This site sets a mixed chemical problem. A greasy patch, built from short and branched nonpolar side chains, lies beside positively and negatively charged residues and an exposed stretch of strand backbone. A binder has to cover the patch without stranding polar groups on it, while pairing its own charges and hydrogen bonds with the polar rim.

The target is an AbrB family transcriptional regulator from an unclassified Thermococcus, possibly one domain of it. The binder is a nanobody. Every structure and every effect on binding described here comes from a prediction model, not from a laboratory test. Numbering runs sequentially along each chain shown, not by an antibody scheme.

Target sequence: METKEPLAKFHANINVKGQLVIPKKDREVLGLERDDVVEIIVRTIEREDSRLRILGSAYVVVKLSSRGLITIPEEIRKALNITPNTVLEVLVIGFHKFNELITEKGKTVLTQLNSRPFRIITPDEEEKLLKKSTAYYSYSISES

Starting nanobody sequence: EVQLVESGGGLVQAGGSLRLSCVASGITVDIKSAAWYRQPPGNERDWVATILGDFTQYADSVKGRFTVSRDNAKNTLYLQMNSLEPEDTATYYCWDLGARIWGQGTLVTVSS

Modelled complex:
Amino acid sequence: METKEPLAKFHANINVKGQLVIPKKDREVLGLERDDVVEIIVRTIEREDSRLRILGSAYVVVKLSSRGLITIPEEIRKALNITPNTVLEVLVIGFHKFNELITEKGKTVLTQLNSRPFRIITPDEEEKLLKKSTAYYSYSISES
Amino acid sequence: EVQLVESGGGLVQAGGSLRLSCVASGITVDIKSAAWYRQPPGNERDWVATILGDFTQYADSVKGRFTVSRDNAKNTLYLQMNSLEPEDTATYYCWDLGARIWGQGTLVTVSS
């Protein structure tokens, strides 16, 4: 049975420079290191009574710094009204190791990613991105 | 109740131009962060263009031919479509990020 889930899901606030940290354990599990490129979905959420609502969602391609920091693009922060007081829900949906990105095949991949490195996405687009990520990275439970 | 209303669709010959409009009806919303999508007949809805404040993005298939813009005084989002091709035939929808709603769509048919 395959599960449909992101590679990691966590909550964070940005600092005044628009940066947040991918938790150390999530980086360790995924083998993420400096200069690796990560594909994320960033959600703004609101609690209304006993319910949670997604106010907005974006897809972002980001480079990981040496301390696990990633920067949310200013355009996305403005569009989603993200400030340091905004709690974000972050889904890691893909990653690309630096050593693979410097190969000829990897340079093609990086060029494709950088052609649309961020965008606001609809719920349907978010679902498609998550399904694609799950299909590519899936945690397969072996049945034998 | 808030609705987005698209207009400006129709039948046009290849090479022609159309301007689509999207305006909120009912409670006025600030259409500053919004996008255009299109659904070709028998196909899924595809992204066309996005405007985020002063920043714009375009799908490769429409770059150089389509321009998204807004009129703050009229709270209206526009999609100027030039050099139309038969492959641009679709129902065009606007999506407002703030209200997270779709419009009803406007049909664009480009004849060869």
């Amino acid at each position: 049975m395959e599960t449909k889930e992101p590679l990691a899901k966590f909550h964070a606030n940005i600092n005044v420079k628009g940066q947040l940290v991918i938790p150390k354990k999530d980086r360790e599990v995924l083998g993420l290191e400096r200069d690796d490129v990560v594909e994320i979905i960033v959600r703004t959420i609101e609690r209304e009574d006993s319910r949670l609502r997604i106010l907005g969602s974006a897809y972002v391609v980001v480079k990981l710094s040496s301390r696990g920091l990633i920067t949310i693009p200013e355009e996305i922060r403005k569009a989603l009204n993200i400030t340091p007081n905004t709690v974000l829900e972050v889904l890691v949906i893909g990653f690309h190791k630096f050593n693979e990105l410097i190969t000829e095949k990897g340079k093609t991949v990086l060029t494709q990613l950088n052609s649309r490195p961020f965008r606001i996405i609809t719920p349907d687009e978010e679902e498609k991105l998550l399904k694609k990520s799950t299909a590519y990275y899936s945690y397969s439970i072996s049945e034998s | 109740e808030v609705q987005l209303v698209e207009s400006g669709g129709g039948l046009v010959q290849a090479g022609g131009s159309l301007r689509l409009s999207c305006v909120a009806s009912g409670i006025t919303v600030d259409i500053k962060s919004a996008a255009w999508y299109r659904q070709p007949p028998g196909n899924e809805r595809d992204w066309v263009a996005t405007i985020l404040g002063d920043f714009t993005q375009y799908a490769d298939s429409v770059k150089g031919r389509f321009t998204v813009s807004r009129d703050n005084a009229k709270n209206t989002l526009y999609l100027q479509m030039n050099s139309l091709e038969p492959e641009d035939t679709a129902t065009y929808y606007c999506w407002d990020l703030g209200a997270r709603i779709w419009g009803q769509g406007t049909l664009v048919t480009v004849s060869s």

In the starting model, binder L52 and F55 (CDR2) and L97 (CDR3) cover the nonpolar patch: L52 rests against target A79 and I120, F55 against E75 and F118, and L97 against A79, L80 and I120. Binder W95 and W102 sit on target T122, with W95 also reaching P123, and R100 lies along L55. On the polar side, the Q57 side chain hydrogen-bonds to the backbone of target F118, Y37 hydrogen-bonds to E125, and E44 forms a salt bridge with K128. W47 lies against R116. This design is the first template; each trial is compared with the best design so far.

## Trial 1: L52->M + Q57->N + L97->Y

This triple substitution, in CDR2 and CDR3, ranks worse than the template. In the template, L52 and L97 cover the nonpolar patch and Q57 holds the F118 backbone. The model places none of the three new side chains reliably, so their contacts cannot be read. A plausible reason is that Y97 brings a bulky, partly polar ring to a spot that a compact nonpolar chain fills. The three effects cannot be separated, and the template is unchanged.

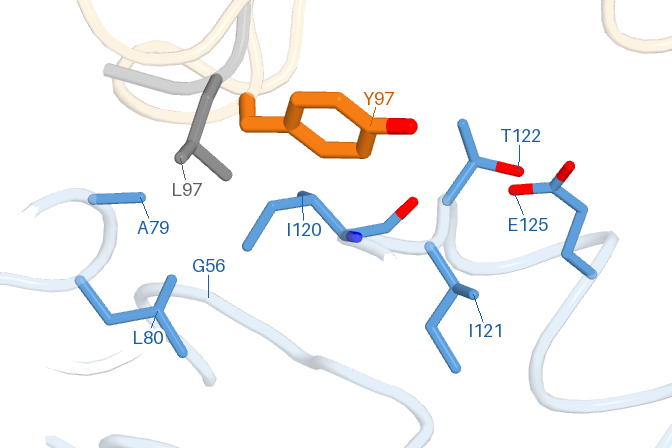
Close-up of L97->Y laid onto the earlier design's pose, with the old side chain gray, the new one orange, and target residues including A79, L80 and I120 blue. Throughout, dashed lines are the polar contacts of just the one model drawn; some don't hold up in repeat predictions, and the text doesn't count them.

## Trial 2: L52->I + W95->L

With these two substitutions, the design scores below the template. L52 touches target A79 and I120, while W95 in CDR3 covers T122 and P123. Neither replacement has a dependable modelled position. W95->L gives up a broad aromatic surface, which may cost coverage, but L52->I changes at the same time and the loss cannot be assigned. The template stays.

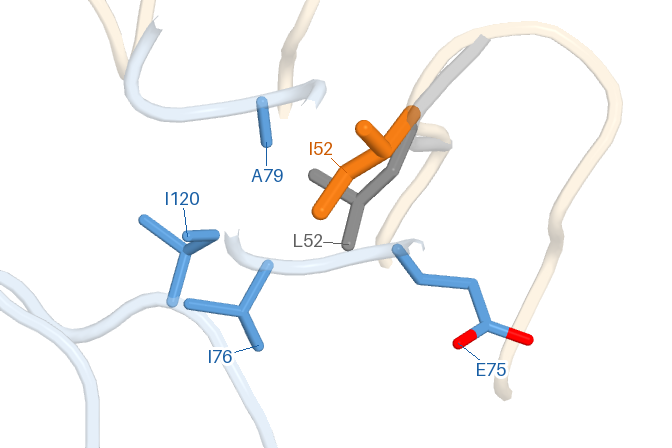
Close-up of L52->I laid onto the earlier design's pose, near target E75, I76, A79 and I120.

## Trial 3: L52->Q

Predicted affinity falls with this single substitution in CDR2, so here the effect belongs to position 52 alone. Leucine rests against target A79 and I120, both nonpolar. Glutamine is similar in length but carries a polar amide, which likely suits that surface poorly. Its modelled placement is too uncertain to show what it touches. L52 remains in the template.

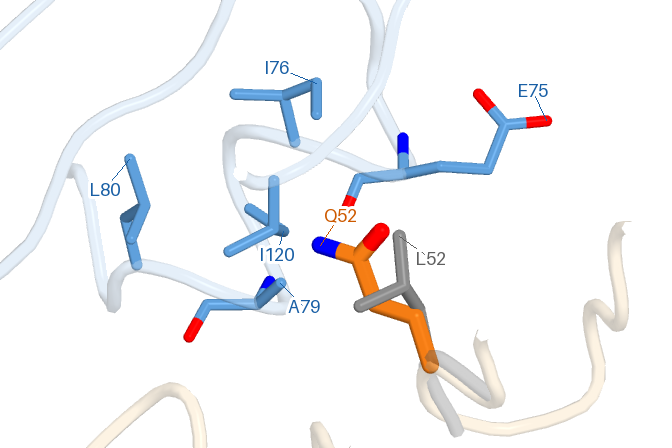
Close-up of L52->Q laid onto the earlier design's pose, near target A79, L80 and I120.

## Trial 4: I31->L + G98->K

The pair, one substitution in CDR1 and one in CDR3, ranks better than the template. Neither position holds a lasting contact with the target before or after. Nearby, W95 moves from target P123 to I120, and R100 comes close to target R53, a pairing of like charges that should be unfavorable. These contacts do not explain the gain, and the two substitutions are not separated. Both L31 and K98 carry forward.

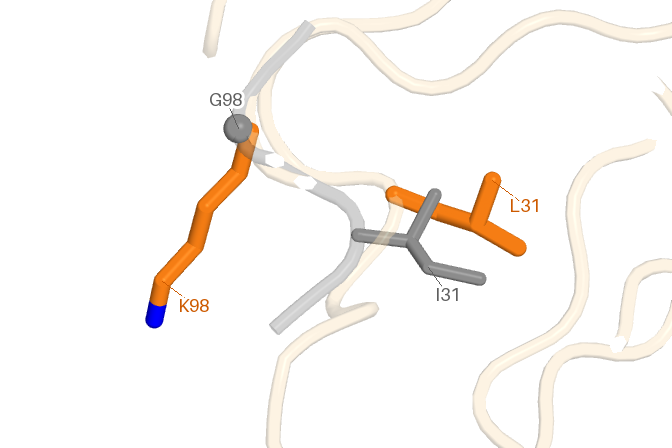
Close-up of I31->L and G98->K, with no target residue near enough to be drawn.

## Trial 5: S33->G + A59->I + L97->R

This combination scores far below the template. In the template, S33 and A59 make only slight contact with target A79 and R116 respectively, whereas L97 is firmly set against A79, L80 and I120. None of the new side chains is placed with confidence. R97 would bring a positive charge to a nonpolar surface, a likely but unisolated contributor. The template keeps S33, A59 and L97.

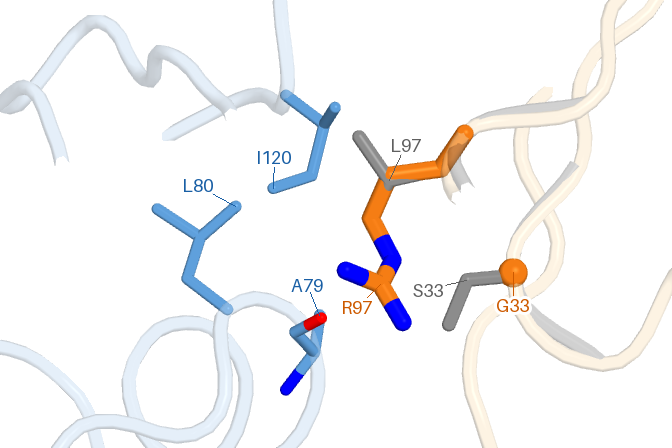
Close-up of L97->R and S33->G laid onto the earlier design's pose, near target A79, L80 and I120.

## Trial 6: T28->G + D30->N + S33->N

Three CDR1 substitutions together give a design that ranks better than the template. Positions 28 and 30 have no lasting target contact in either version. At 33, serine only grazes target A79, while the larger asparagine rests against it. The close approach of binder R100 to target R53 also disappears. The fuller contact at N33 may help, but no variant isolates it. G28, N30 and N33 all join the template.

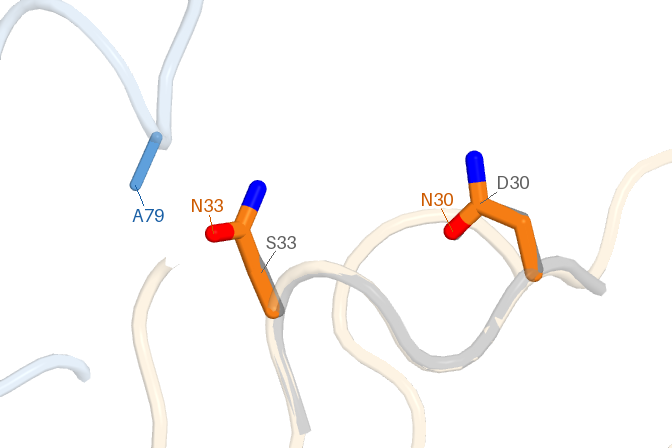
Close-up of S33->N and D30->N, near target A79.

## Trial 7: L52->A + F55->W

These paired CDR2 substitutions score level with the template. A52 keeps only a light touch on target A79 and I120. W55 holds F55's contacts with E75 and F118 and adds I76 and I120. Elsewhere, Q57 gains a hydrogen bond to R116, while W47 loses R119 and L97 loses A79. Perhaps the larger aromatic at 55 makes up for the smaller chain at 52. With no predicted gain, neither substitution is adopted.

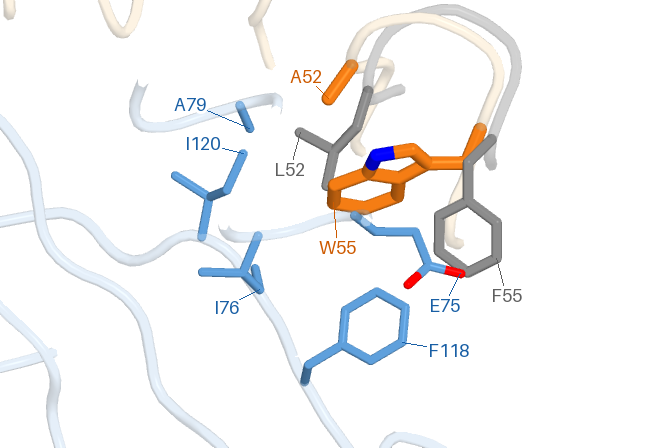
Close-up of F55->W and L52->A, near target E75, I76, A79, F118 and I120.

## Trial 8: L97->V

This lone CDR3 substitution ranks far better than the template. Oddly, the count of neighbors at 97 shrinks: leucine rests against target A79, L80 and I120, while valine keeps only I120. The Y58 backbone gains a hydrogen bond to R116. One inference is that a smaller nonpolar chain fits this spot more comfortably, though the contacts alone do not account for so large a gain. V97 enters the template.

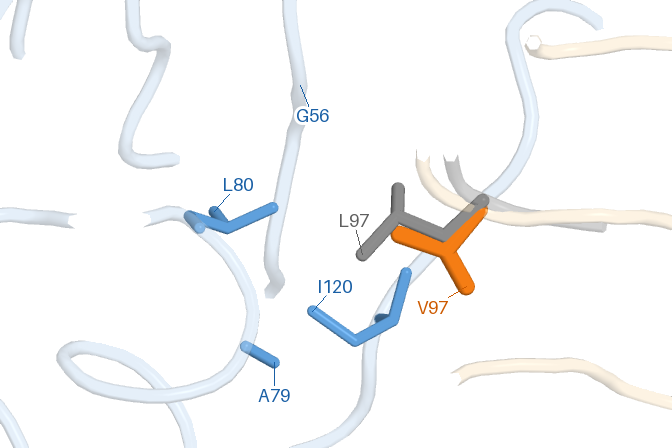
Close-up of L97->V, near target G56, A79, L80 and I120.

## Trial 9: L52->I + F55->P

Predicted affinity falls sharply when both CDR2 positions change. The template has L52 against target A79 and I120, and F55 against E75 and F118. Neither new residue can be placed reliably. Proline lacks the aromatic ring that faces F118, a probable loss, but the isoleucine comes with it and the blame cannot be divided. L52 and F55 stay.

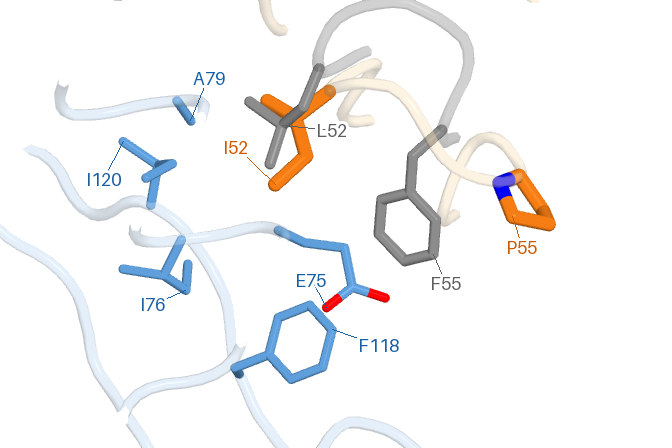
Close-up of L52->I and F55->P, near target E75, I76, A79, F118 and I120.

## Trial 10: L52->G

On its own, this substitution scores far below the template. Glycine has no side chain to lay against target A79 and I120, and that cover vanishes. Some contacts appear: N33 hydrogen-bonds to the A79 backbone, D54 pairs with K78, and Q57 rests against F118. Others go: W47 leaves R119, and R116 loses both the Y58 backbone bond and the D60 salt bridge. The new polar contacts evidently do not repay the lost ones in the prediction. L52 stays.

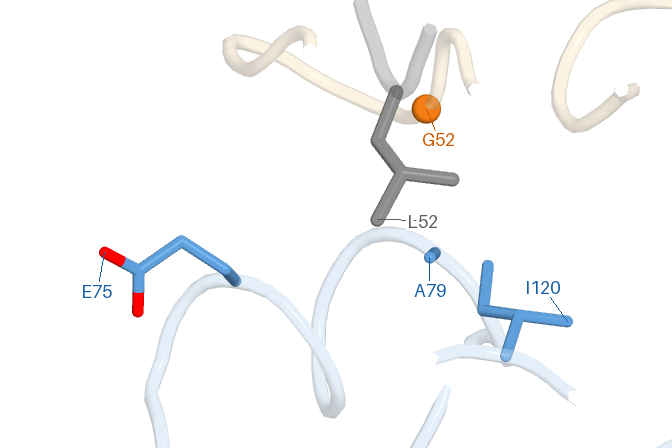
Close-up of L52->G, near target E75, A79 and I120.

## Trial 11: N33->S + Q57->N + A59->K

The triple substitution ranks far worse than the template. It removes N33, which rests against target A79, and Q57, whose side chain bonds to the F118 backbone; A59 merely brushes R116. The replacements have no trustworthy positions. K59 would bring a positive charge toward the positive R116, which may repel, but all three changes share the result. None is kept.

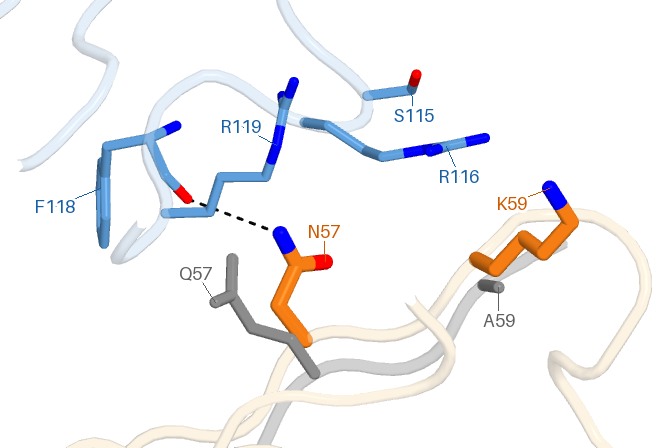
Close-up of Q57->N and A59->K, near target S115, R116, F118 and R119.

## Trial 12: L52->W + A59->D + R100->S

Changing these three positions leaves the design scoring far below the template. L52 covers target A79 and I120, A59 lightly meets R116, and R100 lies along L55 and P123. The model cannot settle any of the new side chains. S100 is much shorter than arginine and probably cannot cover the same surface, though W52 and D59 may matter as much. The template is unchanged.

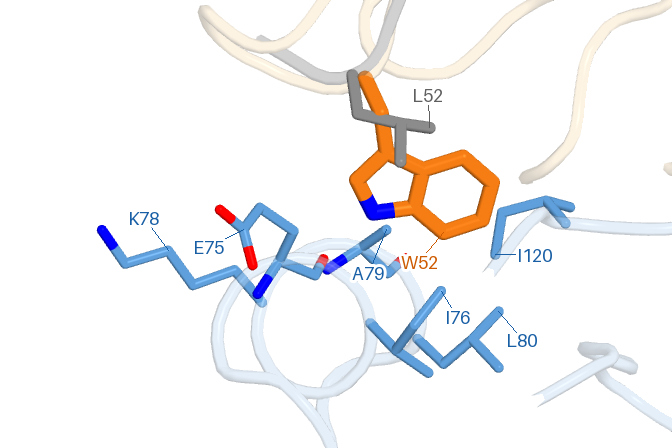
Close-up of L52->W laid onto the earlier design's pose, near target E75, K78, A79 and I120.

## Trial 13: F55->R + A59->W

This CDR2 pair ranks far worse than the template. F55 sits against target E75 and F118, and A59 only skims R116. Arginine might look attractive beside the negative E75, but it gives up the aromatic ring facing F118, a likely cost. Neither new side chain has a reliable position, and A59->W clouds the verdict. F55 and A59 remain.

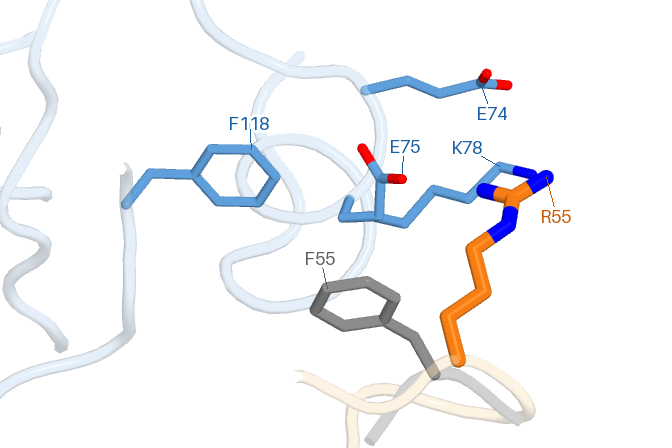
Close-up of F55->R, near target E74, E75, K78 and F118.

## Trial 14: Y58->F

The single substitution scores about the same as the template. It removes only the tyrosine's hydroxyl. Position 58 meets target R116 through its backbone, and that hydrogen bond is present in both versions. This fits the level result: the hydroxyl seems dispensable here. Y58 stays, since the prediction shows no gain.

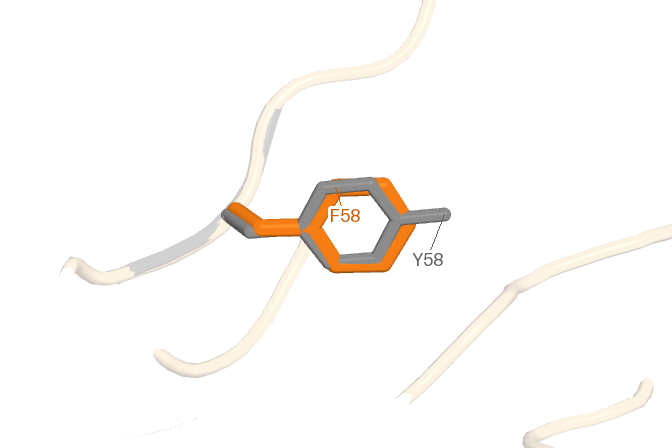
Close-up of Y58->F, with no target residue near enough to be drawn.

## Trial 15: N33->V + L52->F

Together, these CDR1 and CDR2 substitutions rank worse than the template. V33 only grazes target A79 and I120, where N33 rests firmly on A79. F52 keeps A79 but trades I120 for K78. Exchanging a nonpolar neighbor for a charged one probably weakens the greasy contact, though the share of each substitution is unknown. N33 and L52 stay.

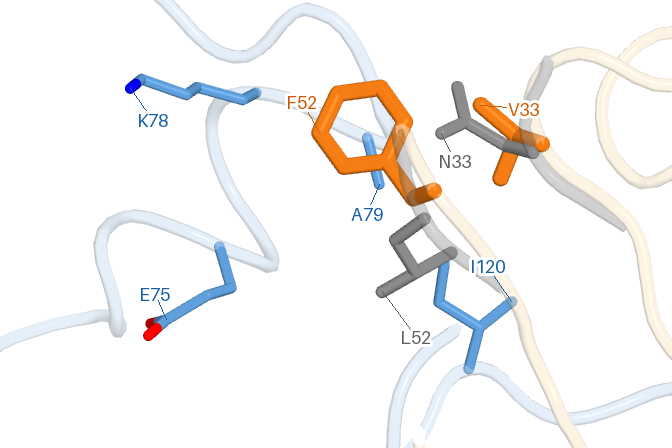
Close-up of L52->F and N33->V, near target E75, K78, A79 and I120.

## Trial 16: Y58->H + R100->I

Predicted affinity drops by a large margin with this pair. H58 loses the backbone hydrogen bond to target R116, and I100 loses R100's hold on L55 and P123. The disturbance spreads: L52 leaves A79, Q57 lets go of the F118 backbone and shifts to R116, and D60 loses its salt bridge with R116. Isoleucine is shorter than arginine and uncharged, which may explain the lost reach, but H58 shares the outcome. The template holds.

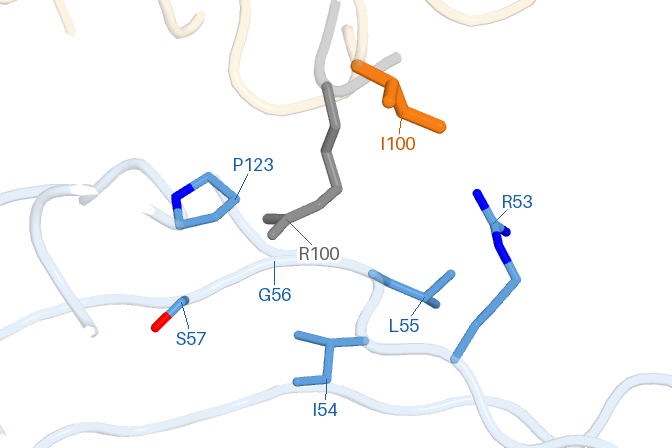
Close-up of R100->I, near target R53, L55, S57 and P123.

## Trial 17: Q57->I + V97->F + R100->M

This three-way substitution scores far below the template. Q57 bonds to the F118 backbone, V97 rests on target I120, and R100 covers L55 and P123. All three replacements lack a dependable modelled position. I57 has no side-chain group able to form the hydrogen bond, a clear chemical loss, but F97 and M100 may contribute too. Nothing carries forward.

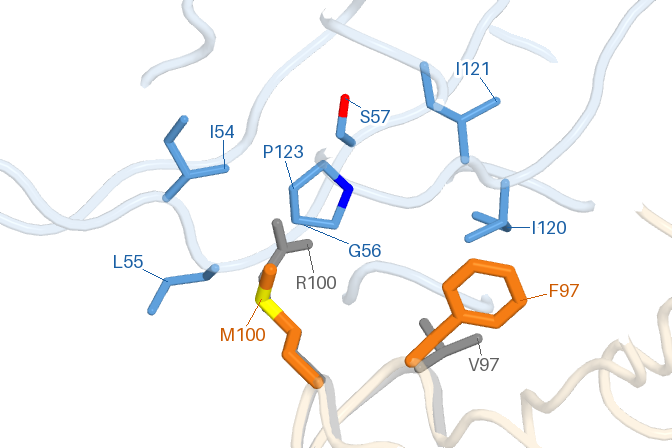
Close-up of V97->F and R100->M laid onto the earlier design's pose, near target L55, G56, I120 and P123.

## Trial 18: L52->Q + Q57->K + V97->T

The combination ranks far worse than the template. It alters two nonpolar contacts, L52 with target A79 and I120 and V97 with I120, along with the Q57 bond to the F118 backbone. The new side chains are not placed confidently. Q52 and T97 both put polar groups against nonpolar neighbors, which likely hurts, though K57 is not separated from them. The template stands.

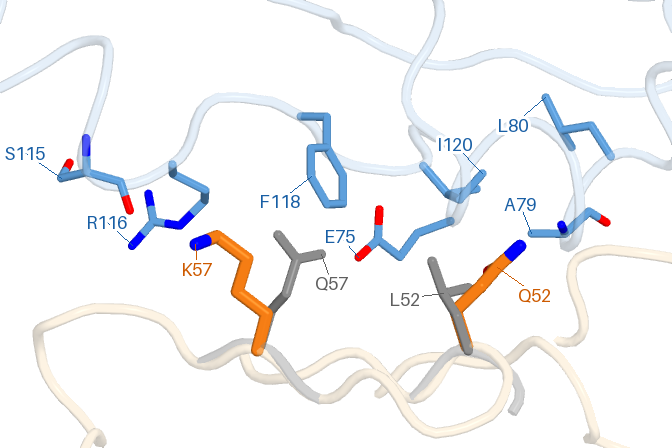
Close-up of L52->Q and Q57->K laid onto the earlier design's pose, near target A79, R116, F118 and I120.

## The best design

The overall best is the design from trial 8. It carries T28->G, D30->N, I31->L, S33->N, L97->V and G98->K, and it ranks far better than the starting nanobody, with a confidently predicted interface.

Final nanobody sequence: EVQLVESGGGLVQAGGSLRLSCVASGIGVNLKNAAWYRQPPGNERDWVATILGDFTQYADSVKGRFTVSRDNAKNTLYLQMNSLEPEDTATYYCWDVKARIWGQGTLVTVSS

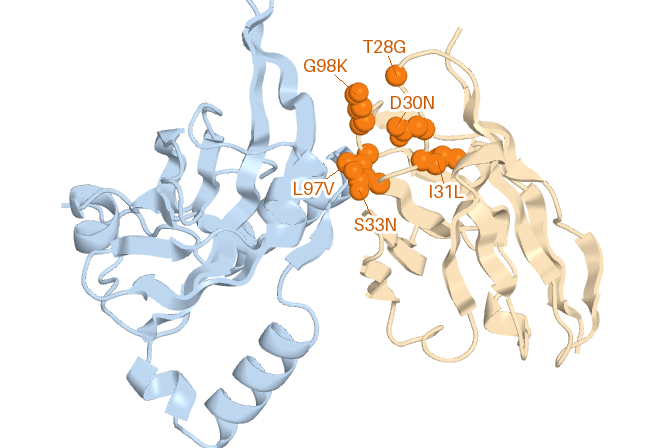
The whole final complex, with the target pale blue, the binder pale orange, and the side chains that differ from the start shown as orange spheres.

## What this target wants from a binder

The predictions favor a compact nonpolar center. Position 52 wants leucine against target A79 and I120: glutamine and glycine each lose on their own, and alanine only breaks even alongside W55. Position 97 wants a small nonpolar side chain. Valine is a large predicted gain over leucine, while tyrosine, arginine, phenylalanine and threonine appear only in losing combinations. Position 55 seems to want an aromatic ring near E75 and F118; tryptophan holds level with A52, while proline and arginine fall in mixed company.

Around that center, the predictions favor keeping polar contacts intact. Q57 bonds to the F118 backbone, and every combination that replaces it loses. The Y58 backbone and D60 hold R116, and the Y58 hydroxyl can go without predicted cost. R100 covers L55 and P123, and its replacements fare badly, always with partners. N33 on A79 arrives in a winning group, so its own value is likely but unproven. W95 covers T122, and its only replacement loses in a pair. Y37 with E125, E44 with K128, W47 with R116 and R119, and W102 with T122 also support the model, but were never varied.

What to avoid, on these predictions, is polar or missing side chains at 52, and probably bulk or charge at 97. Substitutions at 59 are also doubtful, since each one tried sits in a losing combination. Finally, contact lists have limits: the gain from L31 and K98 comes without steady target contact at either position, and V97 does better while touching fewer residues.